Student: A phenylalanine flanked by a methionine and an isoleucine marks a site on our target, the Pyocin large subunit from Gammaproteobacteria.

The target sequence is: MGTGYFLVRGDKTTCGGKIIGGADDHTIMGIPQARDMDRVTCGRYPGMFIIVGGVPETDIHGRLMAGTLDSQSSCPCKARFIASMMDDTYETDDGGSEAEQHAQSAKRI

The starting minibinder is: GPAFKFRPPSPEPYDGDEEELIEDLKEIYELYLEQIENYRKVGAPEEDAREITRYFAMMFDLHYTRLLLVIEREKNQ

Folding the sequences together gives this model.
């Protein structure tokens, strides 16, 4: 049903912030991939916030990959993320059926 | 605000050691305090603090469980 995009360092938020953190050993097109708990700025409020939530079953070194459908900034704007990498996608719905967990769509890592 | 559905990863054997997991727990705690302070500074609604507290509680529990599993693994070594 929905197509999500994985996120990288530098991707923007809907409130004018951007992702600062990232996993240097896990890149997309040479740019560190963002995971839950990575740091993010806010376009309206000072301070350093974090990415809350990640794509299920993508655990890498104890954190989940951040994704546009699964992640939100902790800032008071509750901003979403705007992906810059359009070719690295994931699906939240297995062909529109039900949530059968034997799909191997997230076997990267 | 939107109810964010977070499902923590499995606590299965983590590839780090005891010292790394202790440091992770310390970092998680410091990140939490930073978020609470950010909310205090801007007068965020209590619901924001409650939501972030629940998220961090789950993350702390996950890493603490991993620490216990690593300690047990090392004792059976």
């Amino acid at each position: 049903m929905g197509t999500g995009y994985f996120l990288v360092r530098g991707d923007k938020t809907t409130c004018g912030g951007k992702i600062i953190g990232g996993a240097d050993d896990h890149t997309i097109m040479g740019i560190p991939q963002a995971r839950d708990m990575d740091r993010v700025t806010c376009g309206r409020y000072p301070g350093m916030f974090i990415i809350v939530g990640g794509v299920p079953e993508t655990d890498i070194h104890g954190r989940l990959m951040a994704g546009t459908l699964d992640s939100q900034s902790s800032c008071p704007c509750k901003a979403r993320f705007i992906a810059s990498m359009m070719d690295d996608t994931y699906e939240t719905d297995d062909g529109g059926s039900e949530a059968e967990q034997h799909a191997q769509s997230a076997k990267r890592i | 605000g939107p109810a964010f559905k977070f499902r923590p990863p499995s606590p299965e054997p983590y590839d780090g050691d005891e010292e790394e997991l202790i440091e992770d727990l310390k970092e998680i705690y410091e990140l939490y305090l930073e978020q609470i302070e950010n909310y205090r500074k801007v007068g965020a609604p209590e619901e924001d603090a409650r939501e972030i507290t629940r998220y961090f509680a789950m993350m702390f529990d996950l890493h603490y469980t991993r620490l216990l599993l690593v300690i047990e693994r090392e004792k059976n070594q």

How does the binder meet that phenylalanine?

Tutor: All structures and binding effects here are computed, not measured. The phenylalanine is target F49, and Q35 and N38 of the binder's first helix rest against it. The second helix covers target M37, I50 and V52, while the binder's N-terminal loop lies alongside. Each candidate is compared with the reference, the best design so far.

Student: What happens with F4Y, E34V, Y55T and M59L?

Tutor: Binder F4 contacts target V52, D70, S71, Q72 and R80, and E34 forms a salt bridge with target R39. Y55 covers target M37, I50 and V52, sharing M37 with binder M59. Predicted binding is far weaker. The pose shifts, Y4 moves to target G53, the salt bridge disappears, and T55 keeps only target V52. Lost charge pairing and hydrophobic cover may both contribute.

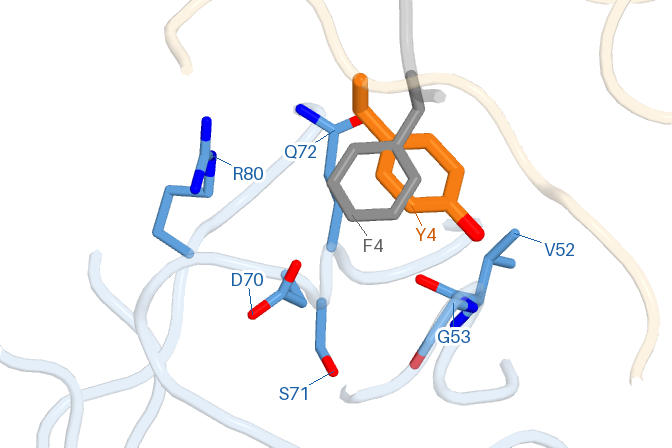
F4Y, with the old side chain gray and the new one orange, beside target V52, G53, Q72 and R80 in blue. The close-ups each come from a single predicted structure, whose polar contacts are dashed; the discussion ignores those that don't recur across predictions.

Student: And R7S with G16A?

Tutor: Both lie in the binder's loop, where R7 grazes target L64 and G16 has no lasting contact. The pair ranks better and becomes the reference. Contacts at both positions stay the same, so they don't explain the gain.

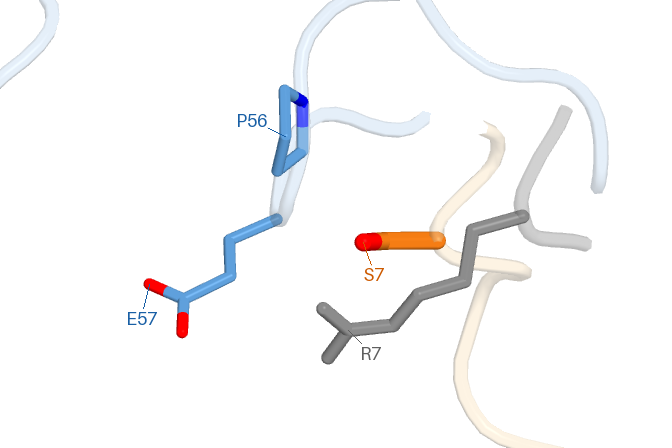
R7S near target P56 and E57.

Student: What about F4T, L31E, D48G and E51F?

Tutor: In this reference, F4 lies against target V52 and Q72, L31 skims target M37, R39 and I50, and both D48 and E51 pair with target K78. Predicted affinity decreases sharply. In a shifted pose, E31 pairs with target R39 and F51 meets target V52, but T4 disengages and both bridges to target K78 vanish. The new contacts apparently cannot repay those losses.

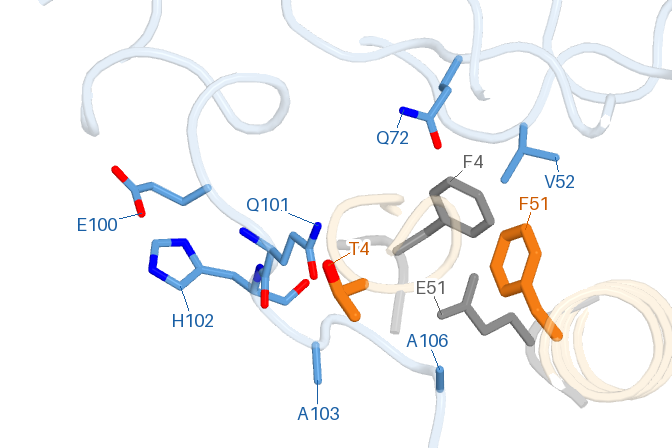
F4T and E51F, with target residues including V52 and Q72.

Student: How do Y14N and E34W fare?

Tutor: Loop residue Y14 rests on target H61 and G62, and E34 pairs with target R39. This candidate ranks worse. The smaller N14 hardly reaches its partners, and W34 leans on the arginine without balancing its charge. Either change could be responsible.

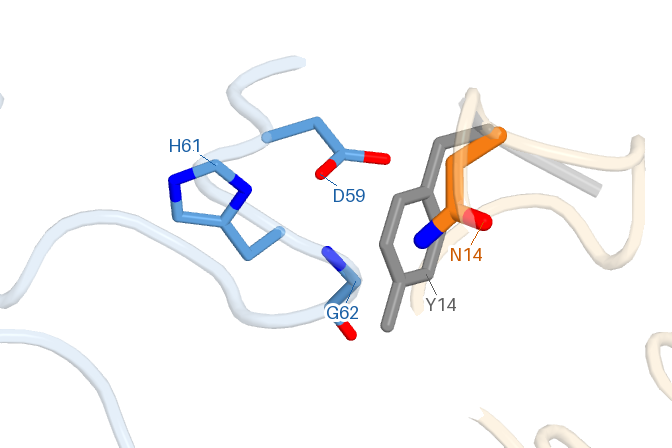
Y14N beside target D59, H61 and G62.

Student: What does G1V do?

Tutor: The binder's first residue has no stable target contact. Valine there is expected to reduce affinity. It makes no lasting contact either, while binder F6 leaves target L64 and binder L31 gains target M37. The contacts offer no clear cause.

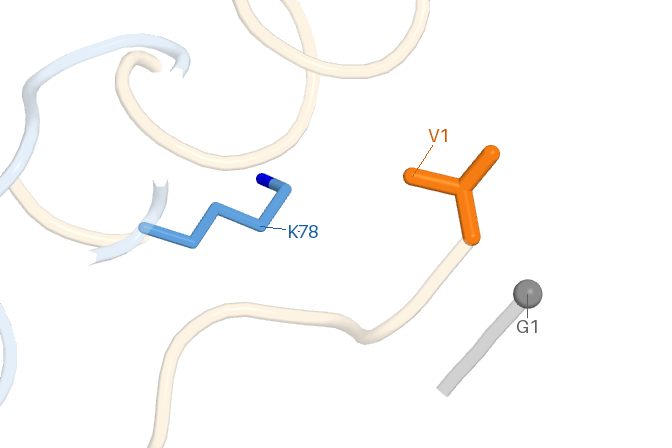
G1V near target K78, with the old binder laid onto the new pose.

Student: Suppose we combine F4Y, E51F, Y55F and M59L.

Tutor: F4 touches target V52 and Q72, E51 pairs with target K78, Y55 covers target M37, I50 and V52, and M59 also meets that methionine. Predicted affinity is about unchanged, so the reference stays. The pose shifts and Y4 disengages, but F51 spreads over target V52, Q72, S74 and K78. F55 and L59 preserve the hydrophobic contacts. Extra packing from the helix may offset what the loop loses.

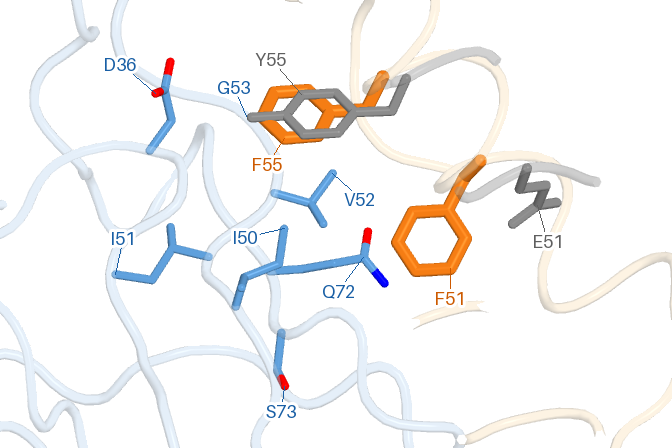
Y55F and E51F among target D36, I50, V52, G53 and Q72.

Student: And I52Y alone?

Tutor: Binder I52, in the second helix, lightly brushes target I50, V52 and S74. The candidate ranks far worse. Tyrosine presses against target I50 and S74, while binder Q35 loses its contact with I50. The larger ring probably crowds a neighbor that already fits.

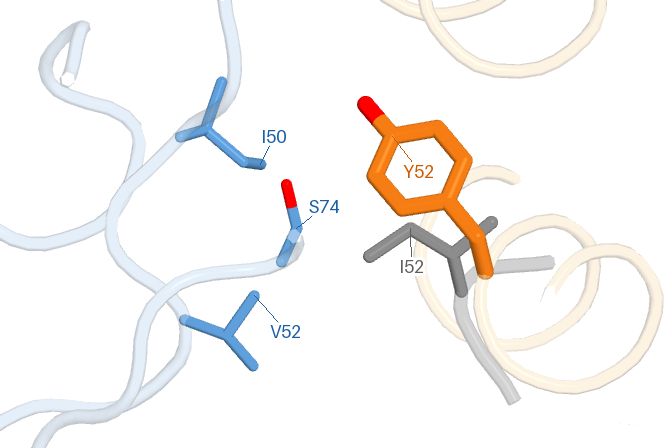
I52Y beside target I50, V52 and S74.

Student: What comes of G1D with V42N?

Tutor: G1 has no regular partner, and V42, in the first helix, touches target Y45. The ranking hardly moves, and neither substitution is kept. N42 retains that contact and adds a hydrogen bond to the backbone of target P46, which may only repay the cost of taking its amide out of water.

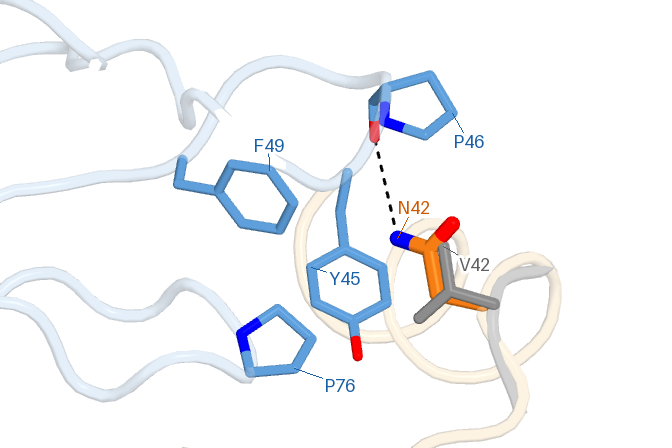
V42N with target Y45, P46, F49 and P76.

Student: How about Q35Y, N38I, R50E and F56V?

Tutor: Q35 and N38 both hydrogen-bond to the backbone of target M48 and lie against F49. Q35 also reaches target I50 and S74. Binder F56 touches target I50, while binder R50 has no steady partner. Predicted binding is much weaker, and the binder cannot be placed with confidence, so there are no new contacts to read. Losing both amides is a plausible cause, though it isn't isolated.

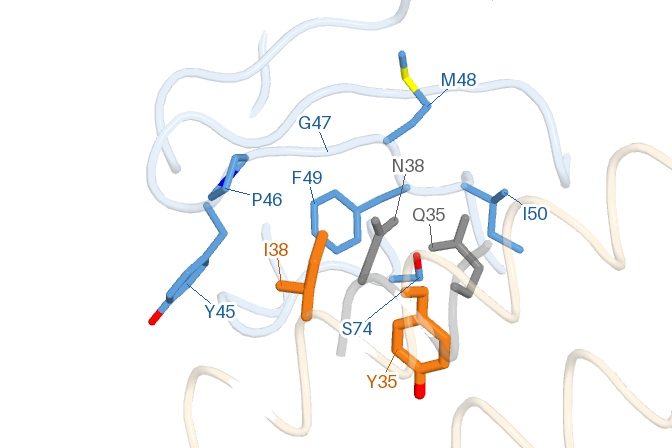
Q35Y and N38I with target M48, F49, I50 and S74.

Student: What follows from K5F, E51D, F56R and M59Y?

Tutor: K5 grazes target D94, E51 pairs with target K78, and F56 and M59 contact target I50 and M37, respectively. The set is expected to reduce affinity greatly. Y59 adds hydrogen bonds to target D36 and the L64 backbone, but F5, D51 and R56 hold no contacts, and binder Y55 slips off target I50. Putting a charge beside that hydrophobic residue may be part of the cost.

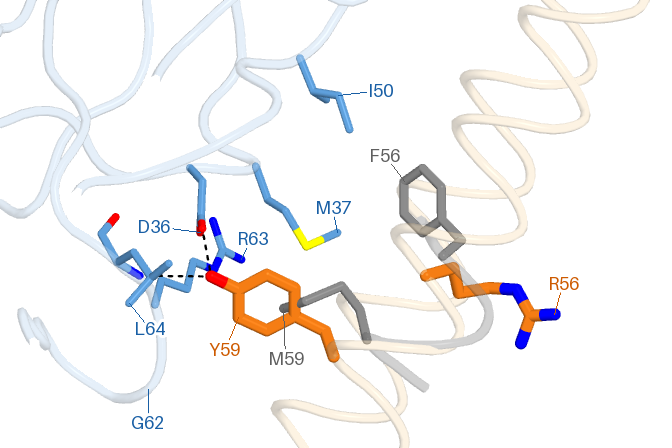
M59Y and F56R near target D36, M37, I50, R63 and L64.

Student: And F4V, K5S, E34F and Y39L?

Tutor: F4 meets target V52 and Q72, K5 skims target D94, and E34 pairs with target R39. The binder's own Y39 hydrogen-bonds to the backbone of target S74. Predicted affinity decreases. V4 and S5 sit free, F34 turns to target M48, and L39 rests on target P76. Nonpolar contact seems a poor exchange for those polar links, although the lost F4 ring could matter too.

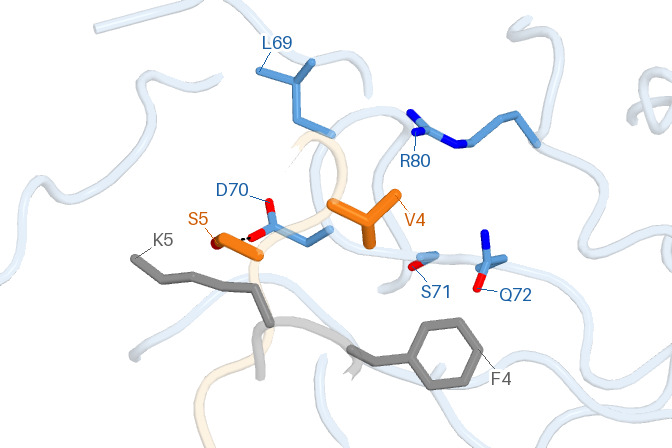
F4V and K5S near target D70, Q72 and R80, with the old binder laid onto the new pose.

Student: What about P2E with K5N?

Tutor: In the binder's loop, P2 has no persistent contact and K5 just reaches target D94. The pair ranks worse. E2 finds no partner, and N5 only brushes target G96 and E98. Binder F6 loses target G53 while R66 gains a salt bridge to target D59, leaving the reason unclear.

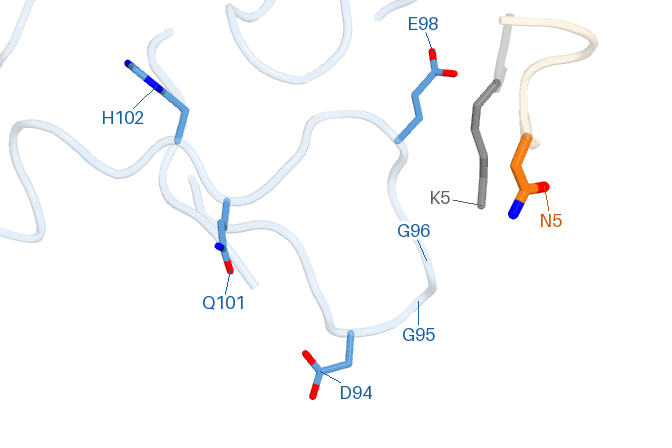
K5N near target D94, G96 and E98.

Student: How does I52F compare?

Tutor: Binder I52 again makes only glancing contact with target I50, V52 and S74. With phenylalanine, predicted binding is weaker. The ring settles on target I50 and S74, but binder F4 loses target Q72 and Y55 loses target M37. Both aromatic replacements disturb other contacts, suggesting limited room here.

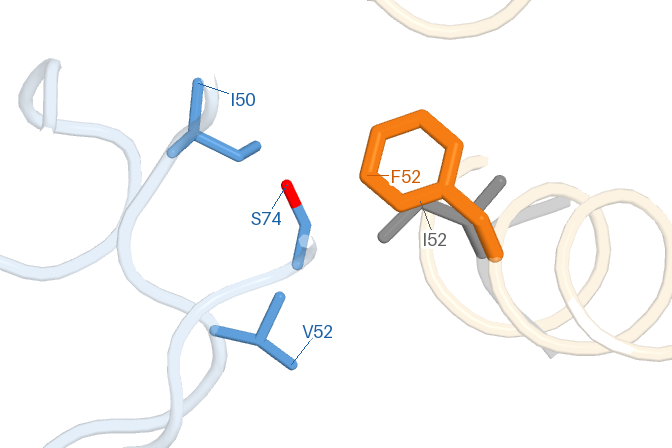
I52F beside target I50, V52 and S74.

Student: And K5H with E27Q?

Tutor: K5 brushes target D94, and E27, in the first helix, forms a salt bridge with target R63. Predicted binding is much the same, and the reference stands. H5 has no stable contact and Q27 scarcely reaches the arginine, so that bridge appears dispensable.

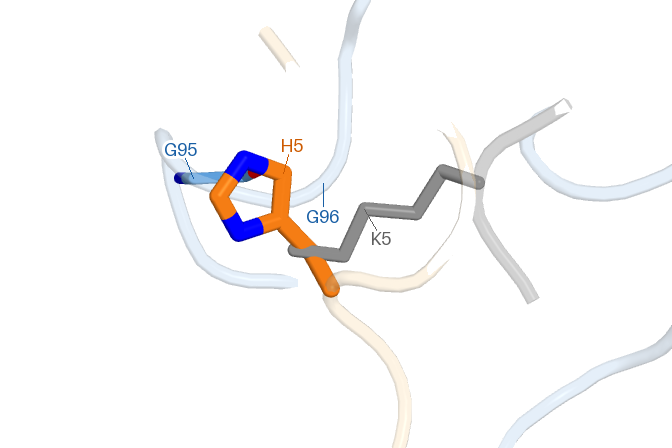
K5H near target G95 and G96, with the old binder laid onto the new pose.

Student: What does P8L do?

Tutor: Loop residue P8 has no sustained target contact. Leucine is expected to enhance affinity, and it joins the reference. L8 only grazes target L64, but binder F4 gains target K78, Y39 gains target P76, and Y55 hydrogen-bonds to target D36. Meanwhile, binder F6 loses its packing and E27 its bridge. Removing a rigid proline may let the binder settle differently.

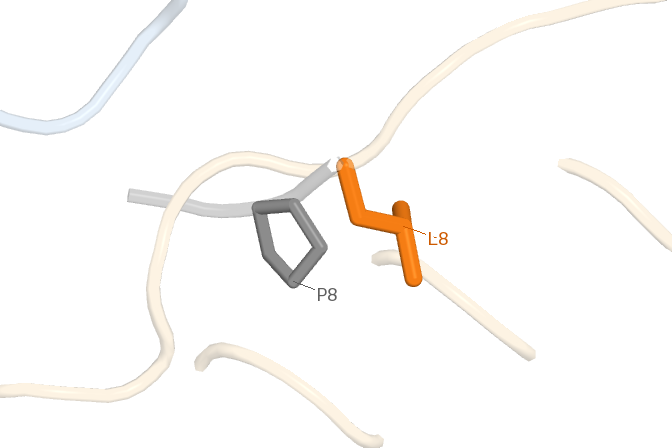
P8L, with no target residue close enough to draw.

Student: And L69K?

Tutor: L69, in the binder's second helix, doesn't engage the target. The candidate ranks about level and is not carried forward. K69 also stays out of contact, which probably explains the indifference despite some rearranged contacts elsewhere.

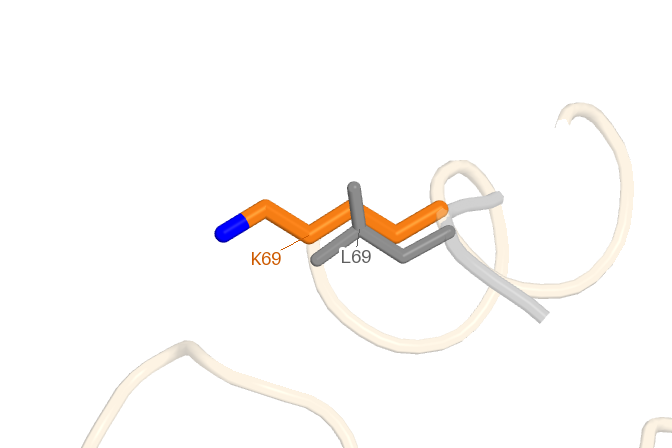
L69K, with no target residue within drawing range.

Student: What happens with K5N, D48N, E51D and M58A?

Tutor: Here K5 skims target D70, D48 pairs with target K78, and E51 and M58 have no steady partners. Predicted affinity increases, and all four enter the reference. D51 takes over the bridge to target K78, N48 keeps only light contact, and the backbone of binder P2 gains a hydrogen bond to that lysine. N5 still skims target D70, and A58 stays free. A better arrangement around the lysine is plausible, but no single substitution earns the credit. K5N and E51D each also appear in a candidate that ranks worse.

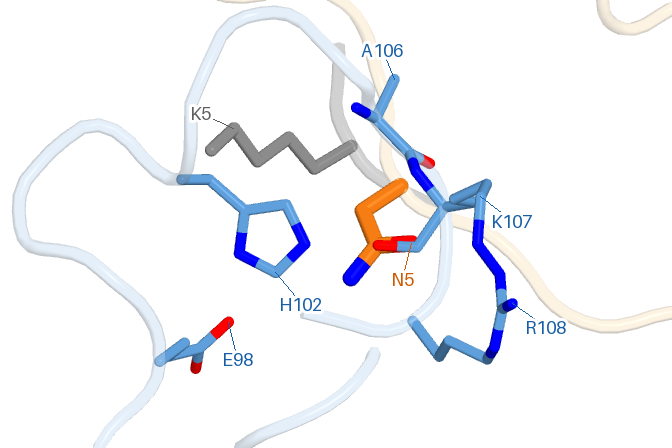
K5N with target E98, H102, A106, K107 and R108.

Student: What about Q35V?

Tutor: Binder Q35 hydrogen-bonds to target S74 and the M48 backbone while resting on target F49 and I50. Valine ranks worse. Of those partners it keeps only I50, probably because it is shorter and its side chain cannot form hydrogen bonds.

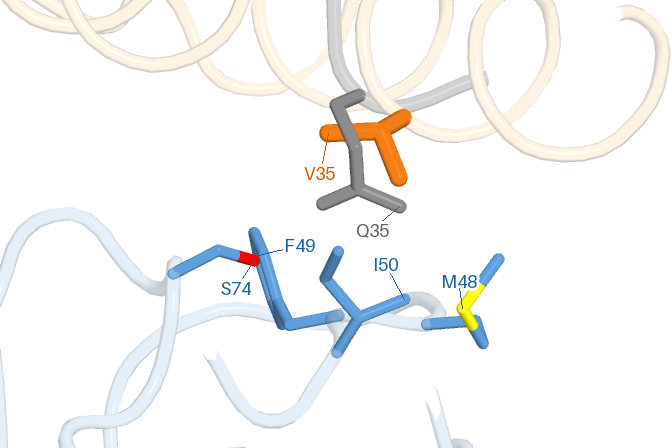
Q35V beside target M48, F49, I50 and S74.

Student: Which design comes out best overall?

Tutor: The one carrying K5N, R7S, P8L, G16A, D48N, E51D and M58A. It ranks far better than the start, and its interface is predicted with confidence.

Its sequence is: GPAFNFSLPSPEPYDADEEELIEDLKEIYELYLEQIENYRKVGAPEENARDITRYFAAMFDLHYTRLLLVIEREKNQ

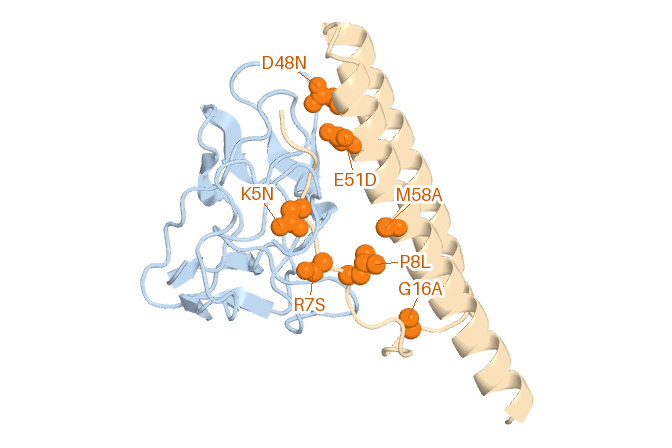
The final complex, with the target pale blue, the binder pale orange and side chains that differ from the start as orange spheres.

Student: So what does this target want from a binder?

Tutor: The predictions favor a first helix that combines hydrogen bonding with packing. Binder Q35 has the most direct support, with N38 beside it offering another amide to the backbone of target M48. Evidence from combined substitutions also favors an acid at binder position 34 for target R39, and tyrosine at 39 for the backbone of target S74.

In the second helix, they favor aromatic rings at 55 and 56 and a nonpolar side chain at 59, together covering target M37, I50 and V52, plus an acid placed to reach target K78. In the loop, the best design keeps F4 against target V52 and Q72, and Y14 against target H61. Loop positions with little direct contact matter too, with leucine preferred over proline at 8.

The predictions argue against an aromatic ring at binder position 52, valine at 35, and combinations that strip hydrophobic cover from 55 or 56. A new contact is best judged alongside the ones it displaces.